A binder at this site faces a mixed chemical problem: a strand offers backbone hydrogen bonds, a helix beside it exposes nonpolar side chains, and the surroundings carry charges of both signs. The target is an RmlD-like substrate binding domain-containing protein from Prymnesiophyceae, possibly just one domain of it.

Target sequence: MQGEREVLAADPTALVIRTNVVYGPEAVGKNFVYQLMRKLRAGEKMNCPSDQVNTPTYNRDLAEATKLLAERKAAGVFNVSGDELLGRYDFGLELAKAFNELIPDAPKLDTSLIASIATSNSGQAALRPLASGLKSEKLRAALPGWKPRTVREALTDWVTNPTGKALGD

Starting binder, a 70-residue minibinder: MKKREVVAEMKPNGFEFTPKKDGELVKDFDEVFFKLLKLPGYRVTIRVEEDGDNPLYYIIITPLKEEEEE

Backbone model:
Amino acid sequence: MQGEREVLAADPTALVIRTNVVYGPEAVGKNFVYQLMRKLRAGEKMNCPSDQVNTPTYNRDLAEATKLLAERKAAGVFNVSGDELLGRYDFGLELAKAFNELIPDAPKLDTSLIASIATSNSGQAALRPLASGLKSEKLRAALPGWKPRTVREALTDWVTNPTGKALGD
Amino acid sequence: MKKREVVAEMKPNGFEFTPKKDGELVKDFDEVFFKLLKLPGYRVTIRVEEDGDNPLYYIIITPLKEEEEE
């Protein structure tokens, strides 16, 4: 990647963290979880690609890994992500099911509104920057005590320790 | 593919965003910023390469040099 090469050329002690599909509490309410909740609460169908997969990354896990790497003066490039390989459709299903179980007094999210589509129907070529086993080994070697939450564990943490914009607004 | 760069520079009193109007693009990383506020002496830069539904994020952490820590 051009940007990370320029950073490391100028400062080889730089720590560069690559990640994608970041979700979790934040102040604006823009990530996929907020979008999903808004759509399903409004009774609206949400089209989710199912044939391109990523490793969704809980932002609190990302934050802890970032802090630990910085404290240990790590340098170079690390891939930091969740461990579950999920397309958007499966990610949406897991989120909705977990929410329904975690907050049984809230109106149930209707998972039939989450529709599976093929990525080829989106009209856009996909980039698939998944964390590799080799890059996961680098992270695990650097942070042997760090383990990302599953989607259900992440939503449990979020619901029980709410910060940022409320889910469902 | 759309590439956007938002520099979040940690100062003693918080973060300064460049460009300031794009501060919303870095709000996904609020938790990262909260953790890093406890670690003085770093500059944090976030770069985003948007590609439809699959943006690639870079969190770049460099030590502040003596002249930058003032």
């Amino acid at each position: 990647m051009q940007g990370e090469r320029e950073v490391l050329a100028a400062d080889p002690t730089a720590l560069v963290i690559r990640t994608n599909v970041v979700y979790g509490p934040e102040a604006v309410g823009k990530n996929f979880v907020y979008q999903l909740m808004r759509k399903l609460r409004a009774g609206e169908k949400m089209n989710c690609p199912s044939d391109q997969v990523n490793t969704p990354t809980y932002n609190r896990d990302l934050a802890e890994a970032t802090k630990l790497l910085a404290e240990r003066k790590a340098a170079g490039v690390f891939n930091v992500s969740g461990d579950e390989l999920l397309g958007r459709y499966d990610f949406g299903l897991e989120l909705a099911k977990a929410f329904n179980e975690l907050i049984p007094d809230a109106p149930k999210l209707d998972t039939s509104l989450i529709a599976s589509i093929a990525t080829s129907n989106s009209g856009q070529a996909a980039l698939r920057p998944l964390a590799s086993g080799l890059k996961s080994e680098k992270l695990r070697a650097a942070l042997p005590g760090w383990k990302p939450r599953t989607v259900r564990e992440a939503l449990t943490d979020w619901v029980t320790n709410p910060t940022g914009k409320a889910l469902g607004d | 593919m759309k590439k956007r760069e938002v520099v979040a520079e940690m100062k003693p009193n918080g973060f300064e965003f460049t460009p300031k109007k794009d501060g919303e693009l870095v709000k996904d990383f609020d938790e990262v910023f909260f953790k890093l506020l406890k670690l003085p002496g770093y500059r944090v830069t976030i770069r985003v390469e948007e590609d439809g539904d699959n943006p690639l994020y870079y969190i770049i952490i460099t030590p502040l040099k003596e002249e930058e820590e003032e």

Every structure here is a model, and every verdict on binding is predicted from an interface score, not measured. Each mutant is made from the running best and compared with it. Target residues are labelled as such; all others are the binder's.

## Mutant 1

What does K35W/Y57W do? It ranks far worse. In the starting design, helix residue K35 forms a salt bridge with target E64, and strand residue Y57 pairs backbones with target T19. The mutant cannot be placed reliably, so contacts cannot explain the drop.

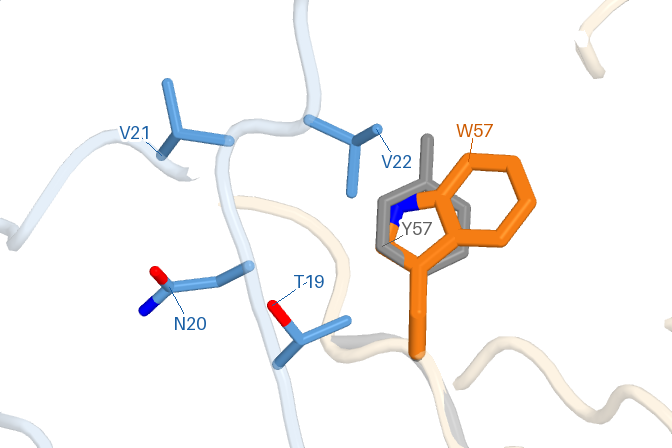
Y57W near target T19, N20, V21 and V22, with the old side chain gray, the new orange and target residues blue. These views use one predicted model apiece and draw its polar contacts as dashes; the text goes by what most predictions agree on, which may be fewer bonds.

## Mutant 2

How does the strand swap Y58D fare? It ranks better and becomes the running best. Tyrosine lies against target R18; aspartate touches target V16 and like-charged E4. The pose shifts, and D30 gains a hydrogen bond to the backbone of target V28. Given the local repulsion, the benefit may come from this repositioning.

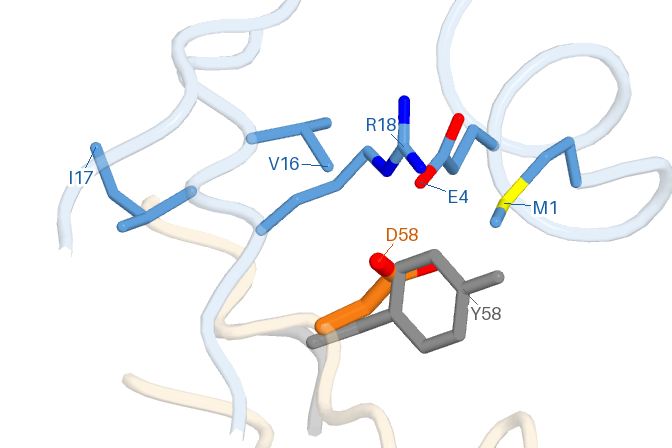
Y58D beside target M1, E4, V16, I17 and R18.

## Mutant 3

What follows from F33T/I61W? The pair is predicted to weaken binding greatly. Helix position 33 trades packing against target N59, L62 and A63 for a hydrogen bond to target N59, probably poor compensation for the lost nonpolar contact. Strand residue W61 keeps its backbone bond to target L15 but packs differently, and may share the blame.

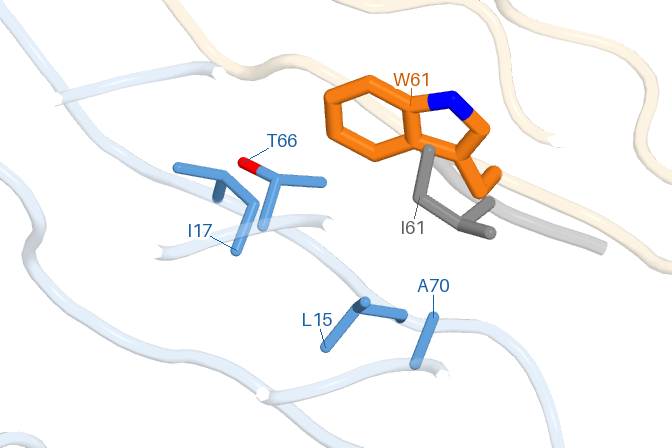
I61W among target L15, I17, T66 and A70.

## Mutant 4

Where does D28K/K38G/N54D/I59L rank? It is about level and is not kept. Loop residue D54 gains a salt bridge to target R88, while L59 loses isoleucine's packing against target I17 and L62. Gains and losses may cancel in the shifted pose.

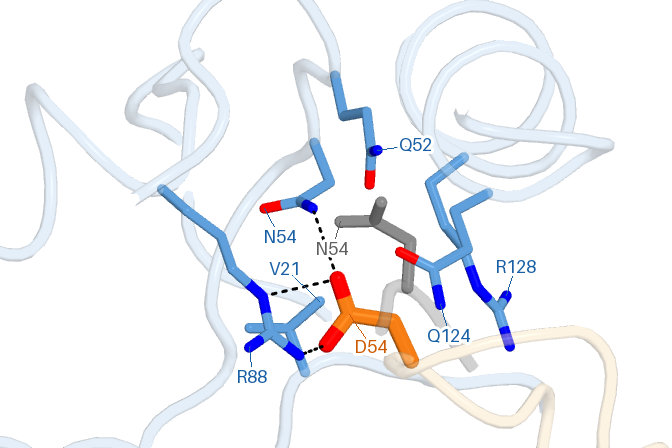
N54D with target V21, Q52, N54 and R88.

## Mutant 5

How does D28P/L37A compare? It is far inferior by the score. Loop residue P28 removes a repulsion with target E26, but helix residue A37 gives up leucine's contact with target A63 and T66, and the pose moves. The lost packing is a plausible cost, though proline may contribute.

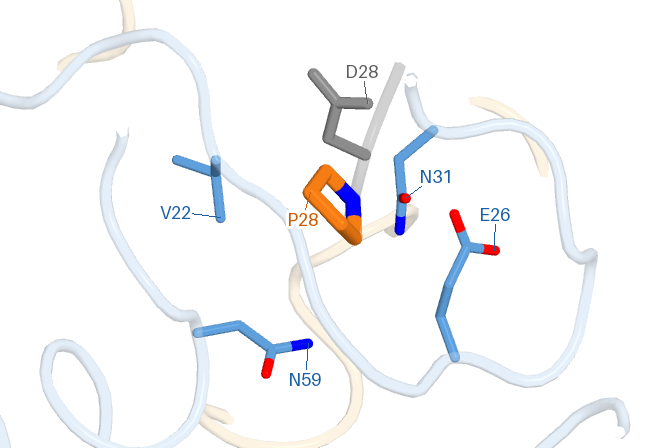
D28P near target V22, E26, N31 and N59.

## Mutant 6

What comes of K27Y/D28E/Y42W/E49I? It is predicted to strengthen binding, and all four swaps carry forward. Loop residue Y27 rests against target V28 and K30, where lysine has no stable contact, and strand residue W42 meets target A70 more fully. E28 and I49 only graze the target, while D58 gains a salt bridge to target R18. The aromatic packing may help, but no swap is isolated.

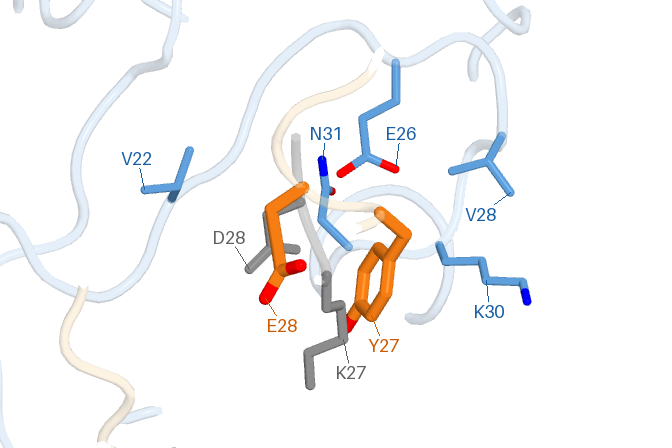
K27Y/D28E beside target V22, E26, V28, K30 and N31.

## Mutant 7

What is the effect of the loop swap D53E? The rank is essentially unchanged, so D53 stays. Glutamate keeps the backbone hydrogen bond to target R88 and adds a salt bridge, perhaps offset by the cost of ordering a longer side chain.

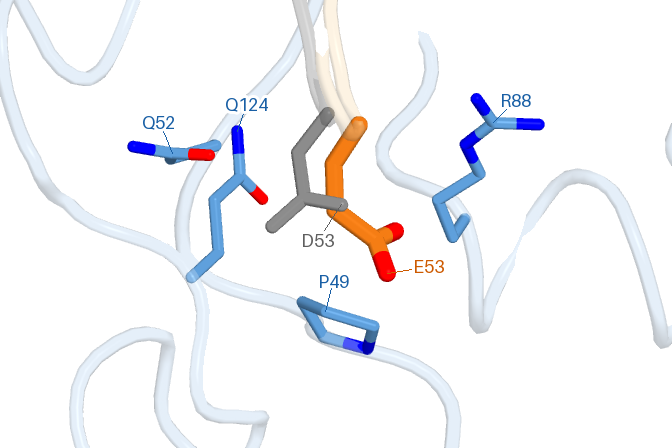
D53E near target P49, Q52, R88 and Q124.

## Mutant 8

How does D30F/V32W fare? It is predicted to diminish binding sharply. Loop residue D30 hydrogen-bonds to the backbone of target A27 and V28, which a phenyl ring cannot do. Helix residue W32 leaves target P25 and A27 for target V22 and N59. Both swaps may disturb the fit to this target loop.

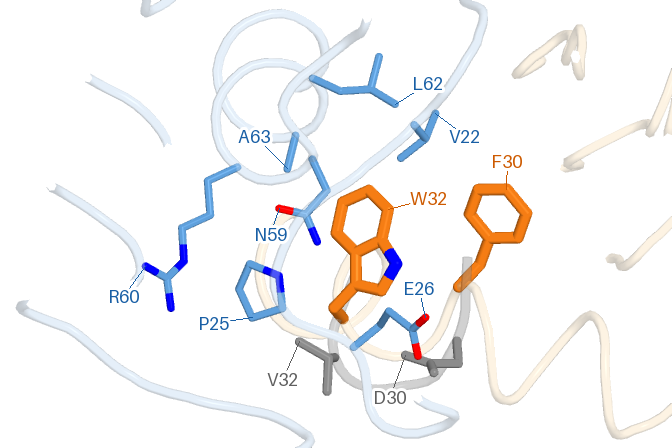
D30F/V32W with target V22, P25, E26, N59 and R60.

## Mutant 9

What happens with D30E/K38P/I59T/I60M? It ranks far worse, in a shifted pose. Loop position 38 loses target K67, and E30 retains only part of aspartate's bonding. Along the strand, T59 loses target L62 and M60 loses target V7. A small polar residue probably suits position 59 poorly, but the causes are entangled.

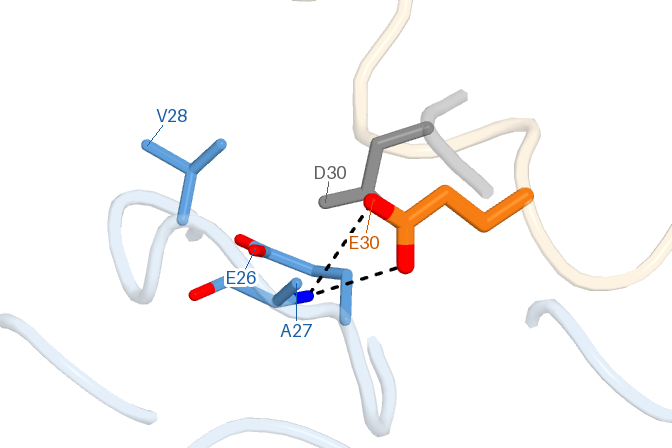
D30E beside target E26, A27 and V28.

## Mutant 10

Where does D30M/V32Y/D53F/L56T land? By the score it is greatly inferior. M30 disengages from the target loop, F53 loses the backbone bond to target R88, and T56 leaves target R18 and L130. The pose shifts, and a new hydrogen bond from Y32 to target R60 apparently cannot compensate.

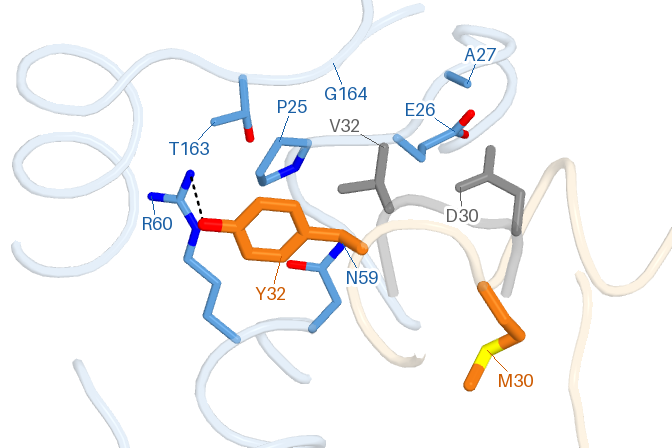
D30M/V32Y near target P25, E26, A27, N59 and R60.

## Mutant 11

What does N54Q/I59M do? It ranks about the same and is set aside. M59 adds packing against target I17 and T66, while Q54 exchanges a hydrogen bond to target N54 for contact with target Q52. The swaps may offset each other, or both matter little.

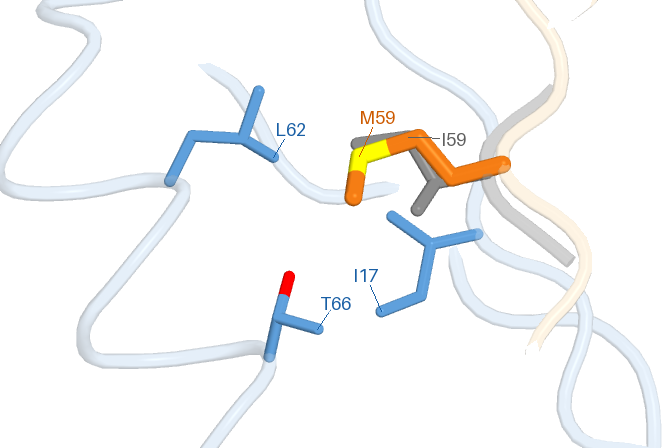
I59M among target I17, L62 and T66.

## Mutant 12

How does F29L/D30S/F33I/L36F compare? It is predicted to weaken binding substantially. L29 no longer reaches target L62, I33 loses stable contact, and S30 only brushes the target loop. F36 moves from target R60 and A63 to target K67. Removing both phenylalanines from target L62 may be costly, though neither is tested alone.

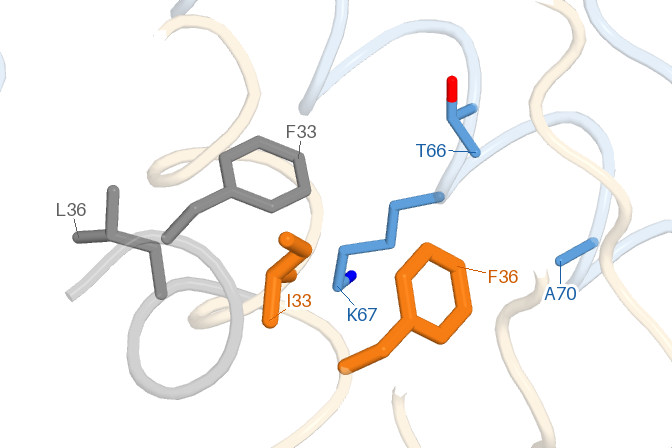
F33I/L36F near target T66, K67 and A70, with the old binder overlaid on the new pose.

## Mutant 13

What follows from the loop swaps K38L/P55E? The mutant ranks far worse. E55 gains a backbone bond with target V21 and a salt bridge to target R88. However, L38 only skims target K67, and D30 loses its bond to target V28. These contacts do not readily explain so large a drop.

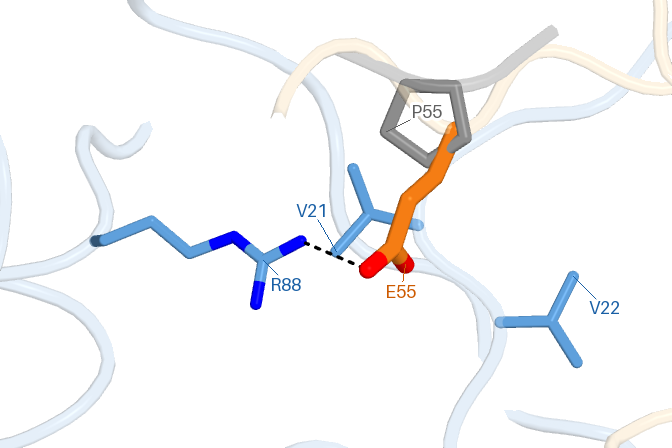
P55E beside target V21, V22 and R88.

## Mutant 14

What comes of L37W/D58E? It is far inferior by the score. E58 preserves the salt bridge to target R18, whereas W37 loses leucine's hold on target A63 and T66 as the pose shifts. Tryptophan may be too bulky between the helices, though E58 is not cleared.

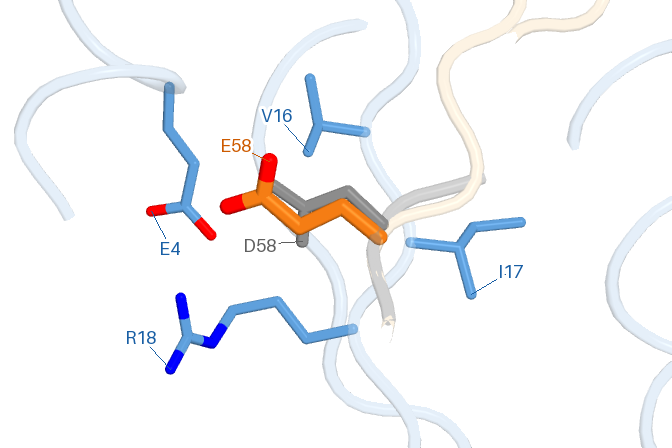
D58E with target E4, V16, I17 and R18.

## Mutant 15

How does D30N fare? It ranks worse. The amide removes the repulsion with target E26 and keeps the bond to target A27, but loses the one to target V28. This suggests that a carboxylate, the stronger hydrogen-bond acceptor, suits this backbone despite the neighbouring acid.

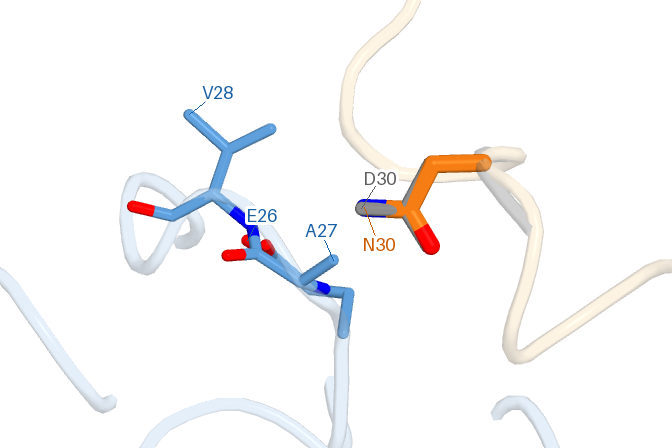
D30N near target E26, A27 and V28.

## Mutant 16

What does L37A do alone? It is predicted to diminish binding. Alanine falls short of target A63 and T66, and some loop contacts rearrange. Together with the tryptophan mutant, this suggests that leucine's size fits the gap between the helices.

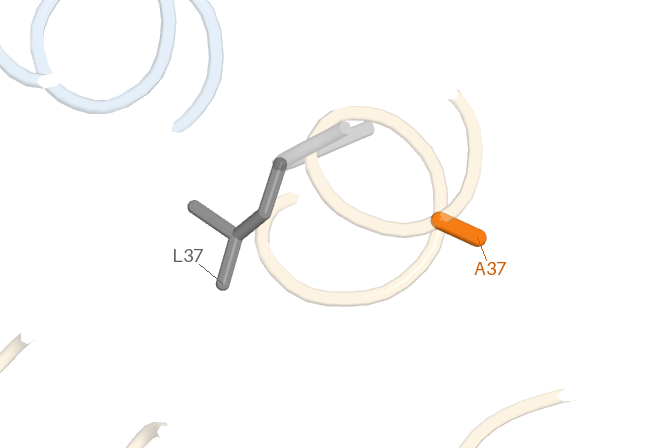
L37A, with the old binder overlaid on the new pose and no target residue close enough to draw.

## Mutant 17

Where does E28K/E31D/R47V/I61A rank? It comes out far worse. A61 keeps its backbone bond to target L15 but loses target T66, and helix residue D31 loses target A27. Positions 28 and 47 have little contact to lose, so the shortened side chains at 31 and 61 are likelier, though unproven, causes.

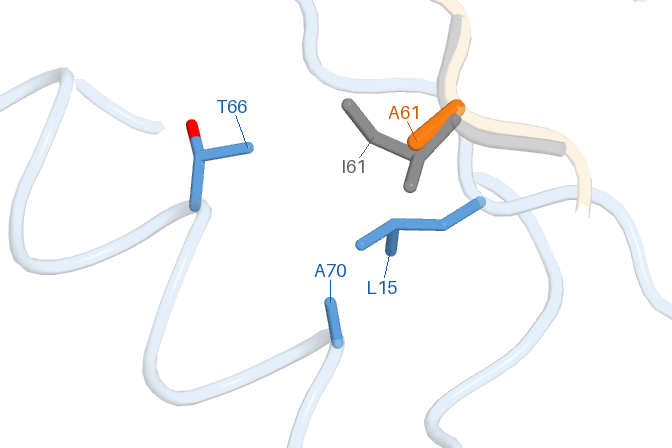
I61A beside target L15, T66 and A70.

## Mutant 18

What happens with P55A/I59M? It is predicted to boost binding and becomes the running best. Alanine has the backbone NH that proline lacks, and now pairs with target V21. M59 adds packing against target I17 while keeping target L62. Both may help, but each contact also appears in an earlier mutant that brings no gain, so neither guarantees one.

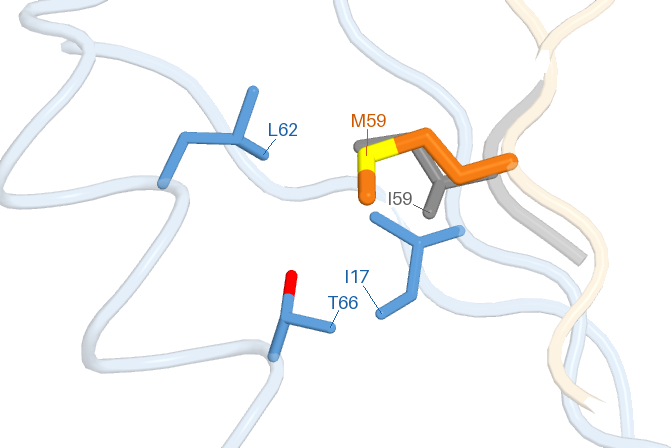
I59M with target I17, L62 and T66.

## Mutant 19

What does D30E do alone? The rank holds about steady, and D30 stays. Glutamate keeps the hydrogen bond to the backbone of target A27, suggesting that either acid serves. This points toward the other swaps in mutant 9, although the background differs.

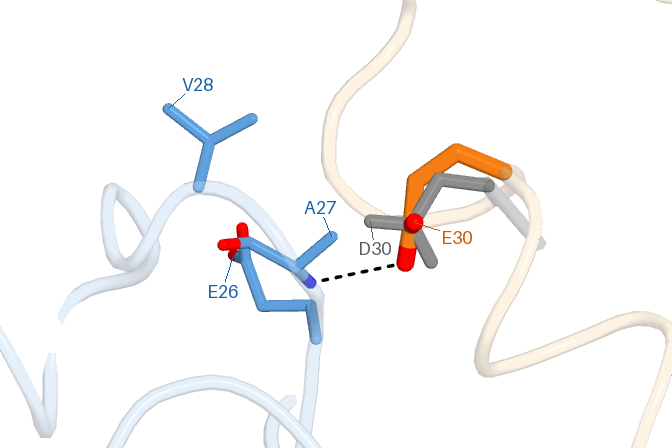
D30E near target E26, A27 and V28.

## What this target wants

The overall best is mutant 18, which carries K27Y/D28E/Y42W/E49I/P55A/Y58D/I59M and ranks far better than the start, with a confidently modelled interface.

Its sequence: MKKREVVAEMKPNGFEFTPKKDGELVYEFDEVFFKLLKLPGWRVTIRVIEDGDNALYDMIITPLKEEEEE

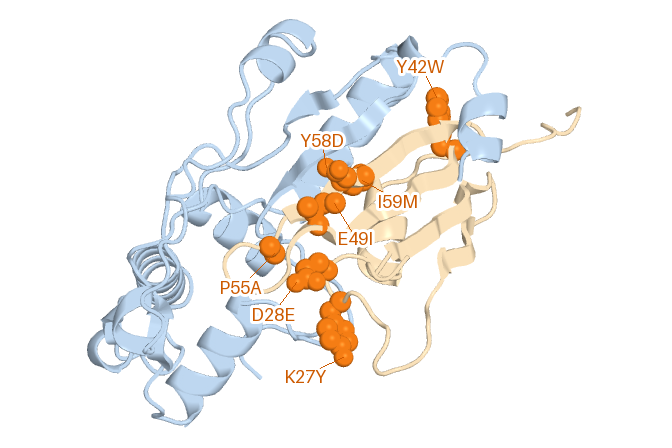
The final complex, with the target pale blue, the binder pale orange and side chains that differ from the start as orange spheres.

The predictions favor backbone pairing from binder positions 55, 57, 59 and 61 to target V21, T19, I17 and L15, respectively. Beside this, they favor nonpolar cover for the target helix: F29, F33 and methionine or isoleucine at 59 over target L62, L37 and I61 against target T66, and W42 on target A70. Of these, only L37 is tested alone.

At the edges, the preferred models place an acid at 30 by the backbone of target A27, compact V32 against the same loop, Y27 on target V28 and K30, and aspartate at 58 near target R18.

The predictions argue against neutralizing position 30 or shrinking 37. Less directly, combined swaps warn against large aromatics at 32, 37 or 61 and against removing the ring at 33. Extra salt bridges to target R88 bring no predicted gain in the mutants that introduce an acid there, so judge each new contact alongside what the rest of the interface loses.